# Editing a nanobody against a Streptacidiphilus nuclear transport factor 2 family protein

The target is a nuclear transport factor 2 family protein from Streptacidiphilus.

Target sequence: MNTNTTEISRNVVEAYIEALSSGRIDDAKAMFAEDATWTLGGDLPMSGTWHGRKGIFEDFLGLAFGRLDATTVALNTTNLVAVGDTVVVEWTSDATARDGGHYHQQCAGFFIVRDGLIAAVREYFDTDHARRVLFAA

Starting nanobody, numbered sequentially along the chain: QVQLQESGGGLVQAGGSLRLSCAASGIIIEVNIMAWYRQTPGKQRERIAIITIGGVTDYVDSVKGRFTISRDDAKNTMYLQMNSLIPEDTAVYYCNLAKYRLGKREEFWGRGTQVTVSS

Predicted starting complex, target first:
Amino acid sequence: MNTNTTEISRNVVEAYIEALSSGRIDDAKAMFAEDATWTLGGDLPMSGTWHGRKGIFEDFLGLAFGRLDATTVALNTTNLVAVGDTVVVEWTSDATARDGGHYHQQCAGFFIVRDGLIAAVREYFDTDHARRVLFAA
Amino acid sequence: QVQLQESGGGLVQAGGSLRLSCAASGIIIEVNIMAWYRQTPGKQRERIAIITIGGVTDYVDSVKGRFTISRDDAKNTMYLQMNSLIPEDTAVYYCNLAKYRLGKREEFWGRGTQVTVSS
Repeated sequence: MNTNTTEISRNVVEAYIEALSSGRIDDAKAMFAEDATWTLGGDLPMSGTWHGRKGIFEDFLGLAFGRLDATTVALNTTNLVAVGDTVVVEWTSDATARDGGHYHQQCAGFFIVRDGLIAAVREYFDTDHARRVLFAA
Repeated sequence: QVQLQESGGGLVQAGGSLRLSCAASGIIIEVNIMAWYRQTPGKQRERIAIITIGGVTDYVDSVKGRFTISRDDAKNTMYLQMNSLIPEDTAVYYCNLAKYRLGKREEFWGRGTQVTVSS
């Protein structure tokens, strides 16, 4: 396994995380391939695969943050492991939901890096918590 | 020890061109994000161009179309091709390398190179 490949993969994902956390959305987008995918596991209304930078950063993230008070969102990386083209990240997401409930999520994601760009993300979290706090009828 | 060394600055007439170089030692640029900044007297340092690990570039509006950031990973060197220079481009130009670990940003800077554009 090429040691540069692992270091590139880690650094791309780390740069994405920092840019997103700092509100530098254009820098965060630049870490993704144009045709990248983001897949959210489970059976939520927003579960499934979102395509391209627009699908990910406008459609998927827009739906998620639209149910939260975006000014309260806190993302904290708790673990990161990189091997070859794969980076696995664990993080927490804390926010106030738009109806006032507390959203506290524990997430894991597989980031696949190709040619120095994030090509695919597969994300998993507590869908029961998300359904109860964000999608309750 | 990480060192970034700019070269290629100087005096140029308006409309002219310069190519800046940033040679890195003690760190591999291939696996890091690189940028050019500039600073005029009395102003804060401004990022004018960035190149990502995957080769995506972006520029501030005032230089877009005139400046091109690039890098040669084999030579461990970043470049800024500056065309159609105007007196407003007069500044000290700095090479920047950013590393990220667990939400922390560590930056390395060159000493800068002066570019002066005469009218």

All structures and binding outcomes here come from computation, not measurement.

## Trial 1: T52Y and I53V

With T52Y and I53V in CDR2, predicted affinity decreases sharply, so the starting nanobody remains the reference, the design to beat. Thr52 originally rests against target Met31, and Ile53 against target Ile8, Asn11 and Val12. The variant cannot be placed reliably, and the effects of enlarging one side chain and shortening its neighbor cannot be separated.

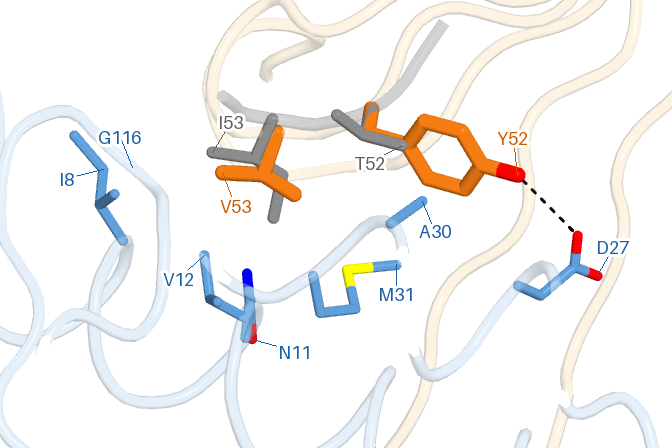
T52Y and I53V near target Ile8, Asn11, Val12 and Met31, with old side chains gray, new ones orange and target residues blue. These views use one predicted model apiece and draw its polar contacts as dashes; the text follows the consensus of the predictions, so the two can differ.

## Trial 2: R105Y

R105Y, in CDR3, is predicted to impair binding severely and is dropped. Arg105 lies near target Arg24, so removing its charge might seem helpful, yet the tyrosine variant has no dependable docked structure. The contacts do not explain this.

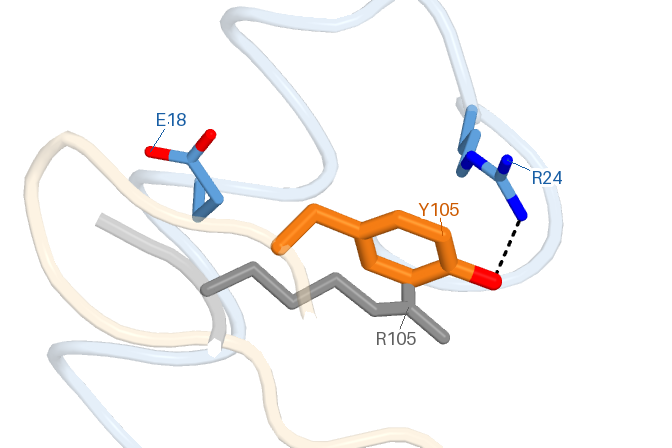
R105Y beside target Glu18 and Arg24.

## Trial 3: Y100W

The calculation disfavors Y100W, so Tyr100 stays. This CDR3 ring lies against Glu14, Ala15 and Glu18 on a target helix. Tryptophan yields no trustworthy pose, perhaps because its larger ring fits that surface poorly.

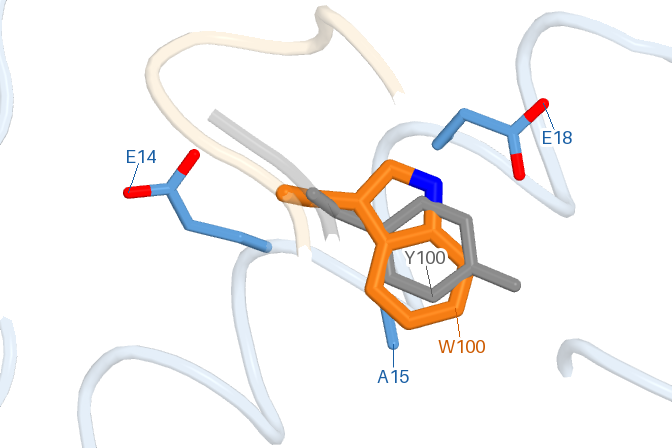
Y100W with target Glu14, Ala15 and Glu18.

## Trial 4: V31I, T52E and G103S

Together, V31I, T52E and G103S are predicted to be highly damaging and are discarded. In the reference, CDR1's Val31 meets target Glu7 and Ile8, Thr52 meets target Met31, and CDR3's Gly103 grazes target Glu14 and Glu18. The variant's placement is uncertain. Glutamate may be unwelcome beside a nonpolar methionine, but no single edit can be blamed.

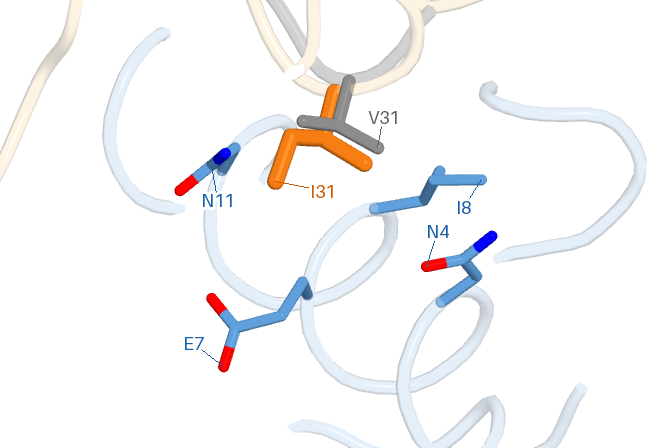
V31I near target Asn4, Glu7, Ile8 and Asn11.

## Trial 5: T52F

Predicted affinity increases with T52F, which becomes the reference. Threonine reached only target Met31, whereas phenylalanine spreads across Asp27, Ala30 and Met31, plausibly burying more of this helical surface. Elsewhere, binder Lys99 gains a salt bridge to target Glu7, while binder Asp58 now sits near the like-charged target Asp27.

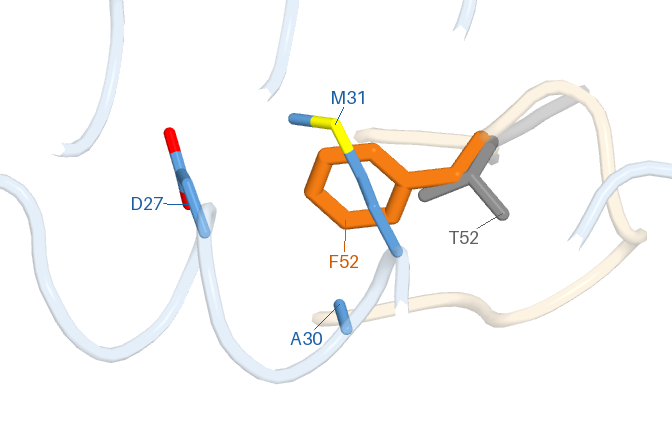
T52F with target Asp27, Ala30 and Met31.

## Trial 6: V31L

V31L is disfavored by the calculation and is not kept. Leucine preserves valine's packing against target Glu7 and Ile8 and its backbone hydrogen bond to target Asn11. However, binder Lys99 loses its salt bridge and binder Arg101 stops packing against target Arg10, so the cost may be indirect.

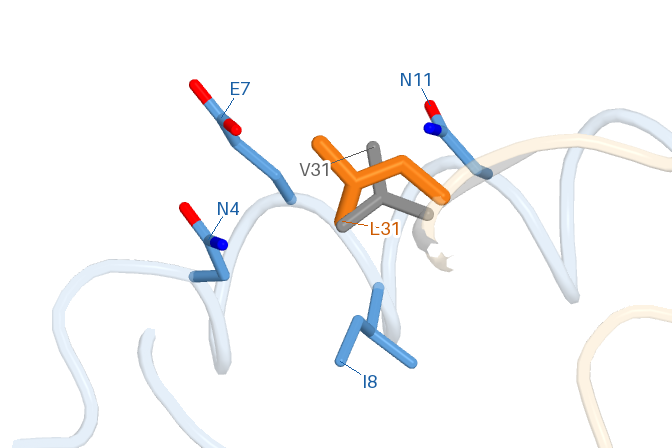
V31L among target Glu7, Ile8 and Asn11.

## Trial 7: I33G and I53V

The pair I33G and I53V is predicted to be tolerated, without displacing the reference. Glycine gives up CDR1's contact with target Met31, while valine retains isoleucine's partners, target Ile8, Asn11 and Val12. Binder Val56 and Arg101 lose packing, and the Lys99 salt bridge disappears.

That bridge was also lost in trial 6, so it alone seems not to decide the outcome. The tolerance of Val53 here also casts suspicion on Tyr52 in trial 1, although the backgrounds differ.

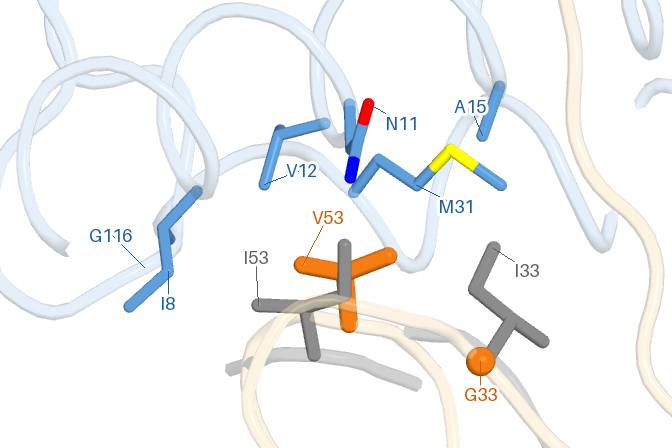
I33G and I53V near target Ile8, Asn11, Val12 and Met31.

## Trial 8: G103S

G103S alone is predicted to impair binding greatly and is set aside. Glycine skims target Glu14, and serine only brushes target Ile17, Glu18 and Thr77. Binder Ile33 leaves target Met31, the Lys99 salt bridge breaks, and binder Arg101 moves away from target Arg10's charge. CDR3 may shift in this background, but the contacts hardly account for so large a penalty.

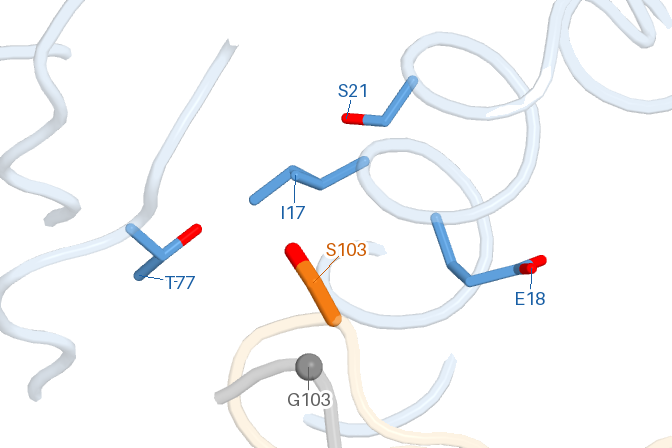
G103S near target Ile17, Glu18 and Thr77.

## Trial 9: V56T and D58N

The CDR2 edits V56T and D58N are predicted to be advantageous and enter the reference. Threonine keeps valine's packing on target Ala30 and adds a hydrogen bond to its backbone. Asparagine replaces a negative charge near target Asp27 with an amide that hydrogen-bonds to Asp27 and the backbone of target Asp26.

Both edits supply donors with little change in size, apparently outweighing binder Ile33's lost contact with target Met31. Their individual contributions are unknown.

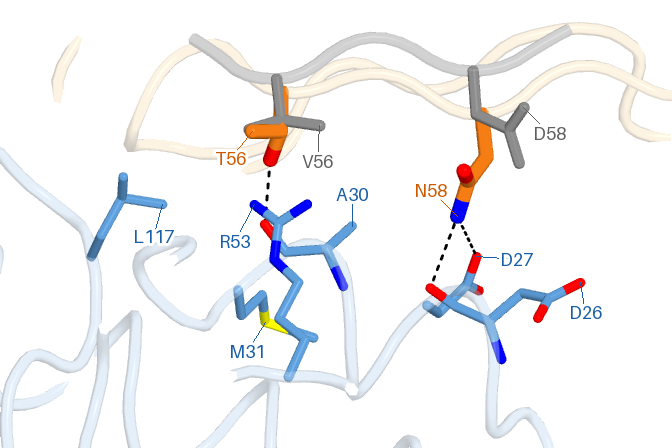
V56T and D58N with target Asp26, Asp27 and Ala30.

## Trial 10: F52L, I53L and G54F

Combining F52L, I53L and G54F makes predicted affinity decrease steeply, and the reference stands. No reliable complex emerges. The edits remove the ring covering target Ala30 and Met31, reshape the side chain against target Asn11 and Val12, and add bulk where Gly54 forms a backbone hydrogen bond with Gly116 in a target loop. Any of these could be responsible.

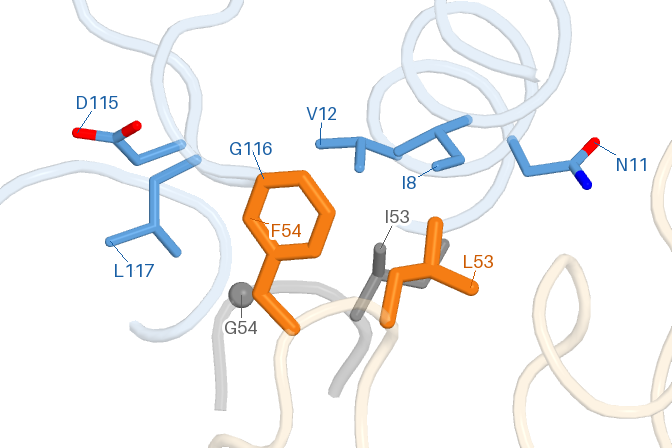
I53L and G54F near target Asn11, Val12 and Gly116.

## Trial 11: V31L and M34A

V31L with M34A leaves predicted affinity essentially unchanged, and the pair is not adopted. Leu31 again keeps valine's contacts, and CDR1 position 34 has no lasting target contact as either residue. Binder Arg101 gains a salt bridge to target Glu14, and binder Arg105 moves away from target Arg24. These shifts might offset a cost of leucine, though the reference has changed since trial 6.

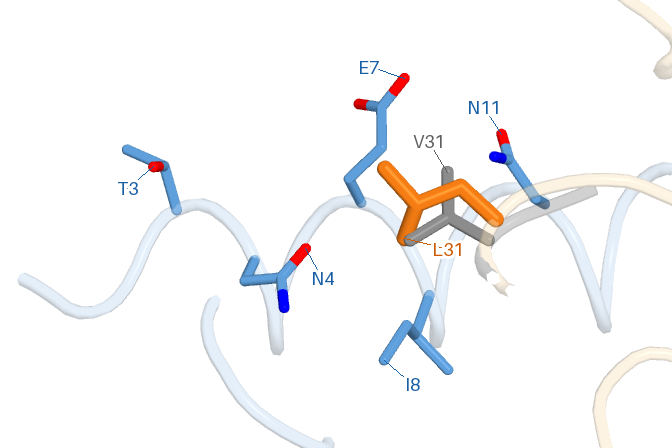
V31L beside target Glu7, Ile8 and Asn11.

## Trial 12: L102E and G103E

The CDR3 pair L102E and G103E is predicted to be damaging and is rejected. Both original residues only graze target Glu14. Glu102 makes a backbone hydrogen bond to it, and Glu103 lies against Thr77 on a target strand. Extra negative charge near Glu14 may cost more than these contacts return.

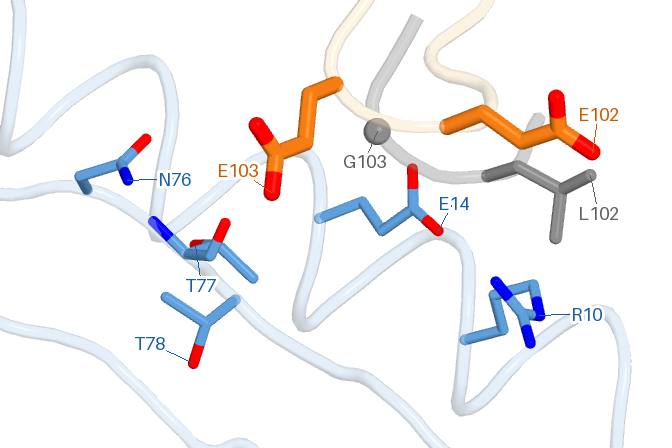
L102E and G103E near target Arg10, Glu14 and Thr77.

## Trial 13: M34A, G103S and R105K

M34A, G103S and R105K together are predicted to improve binding and form the new reference. None of the new residues touches the target consistently, so the light contact with target Glu14 and the like-charge pairing with target Arg24 are gone. Meanwhile, binder Lys99 packs against target Asn11, and binder Arg101 forms a salt bridge with Glu14.

The benefit may come from repositioning CDR3, but cannot be assigned to one edit. Given trial 8, the effect of Ser103 appears to depend on the surrounding sequence.

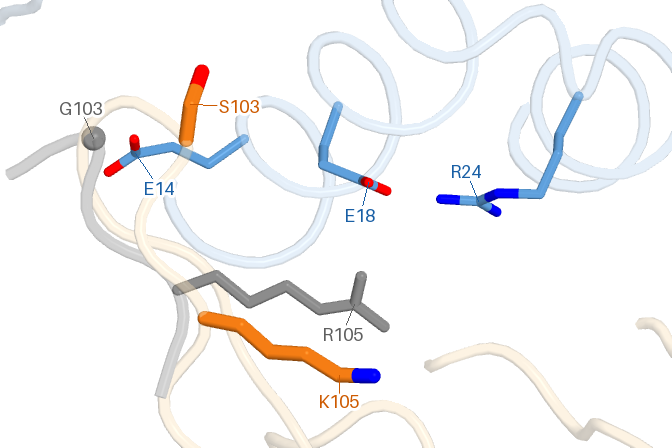
G103S and R105K near target Glu14, Glu18 and Arg24.

## Trial 14: Y100Q and L102Y

The calculation strongly disfavors Y100Q with L102Y, and neither is retained. Gln100 still meets target Glu14 and Glu18 but loses Ala15. Tyr102 keeps the backbone hydrogen bond to Glu14, adds packing against target Thr77, Asn79 and Leu80, and hydrogen-bonds to the Leu80 backbone. The wider contact may fail to compensate for the missing Tyr100 ring, or may itself strain the loop.

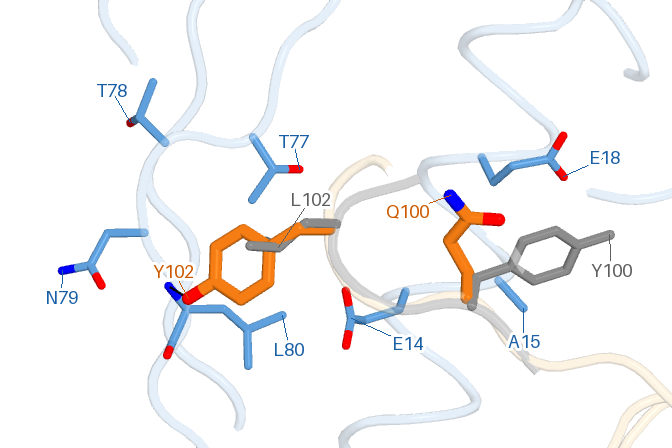
Y100Q and L102Y with target Glu14, Ala15, Glu18, Thr77 and Leu80.

## Trial 15: I28A and Y100R

Predicted affinity decreases greatly with I28A and Y100R, leaving the reference in place. In CDR1, alanine loses only a faint contact with target Asn2. Arg100 forms a salt bridge with target Glu18, but abandons Glu14 and Ala15 and approaches the like-charged target Arg24. Binder Leu102 gains packing on target Thr77, while Arg101 loses its packing on target Arg10. Losing tyrosine is the likelier cause, consistent with trials 3 and 14.

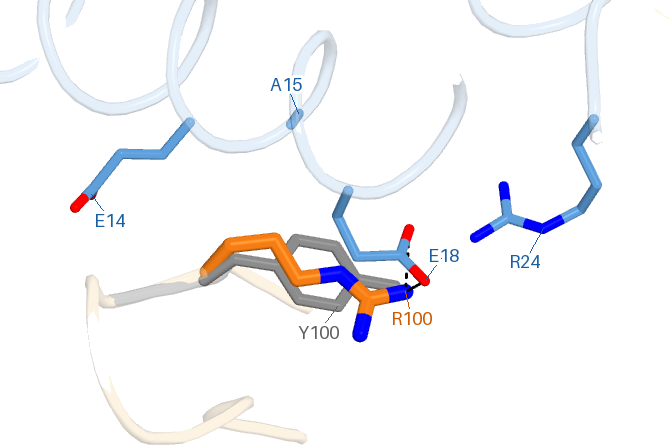
Y100R with target Glu14, Ala15, Glu18 and Arg24.

## What the predictions favor

The best design is that of trial 13, carrying M34A, T52F, V56T, D58N, G103S and R105K. It has a confidently modelled interface and far higher predicted affinity than the start.

Final sequence: QVQLQESGGGLVQAGGSLRLSCAASGIIIEVNIAAWYRQTPGKQRERIAIIFIGGTTNYVDSVKGRFTISRDDAKNTMYLQMNSLIPEDTAVYYCNLAKYRLSKKEEFWGRGTQVTVSS

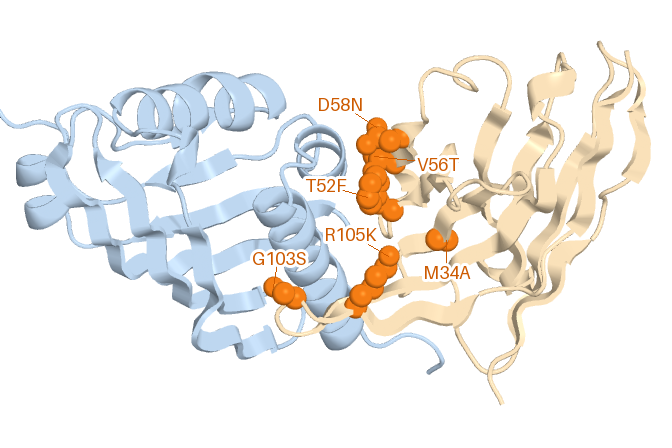
The final complex, with the target pale blue, the binder pale orange and side chains that differ from the start as orange spheres.

In CDR2, the predictions favor phenylalanine at 52 over target Asp27, Ala30 and Met31, with neutral hydrogen-bond donors at 56 and 58. A branched nonpolar residue at 53 suits target Asn11 and Val12, and Gly54 maintains the backbone link to target Gly116. In CDR1, Val31 covers target Ile8 and bonds through its backbone to Asn11, with no clear gain from larger residues.

In CDR3, they favor tyrosine at 100 across target Glu14, Ala15 and Glu18, with Arg101 engaging target Asn11 and Glu14. Lysine or arginine fares better than tyrosine at 105, and Ser103 is favored only in combination.

The changes to avoid, by these predictions, are replacing Tyr100, placing acidic residues near target Asp27 or Glu14, and probably adding bulk at 54, though several of these were tested only alongside other edits.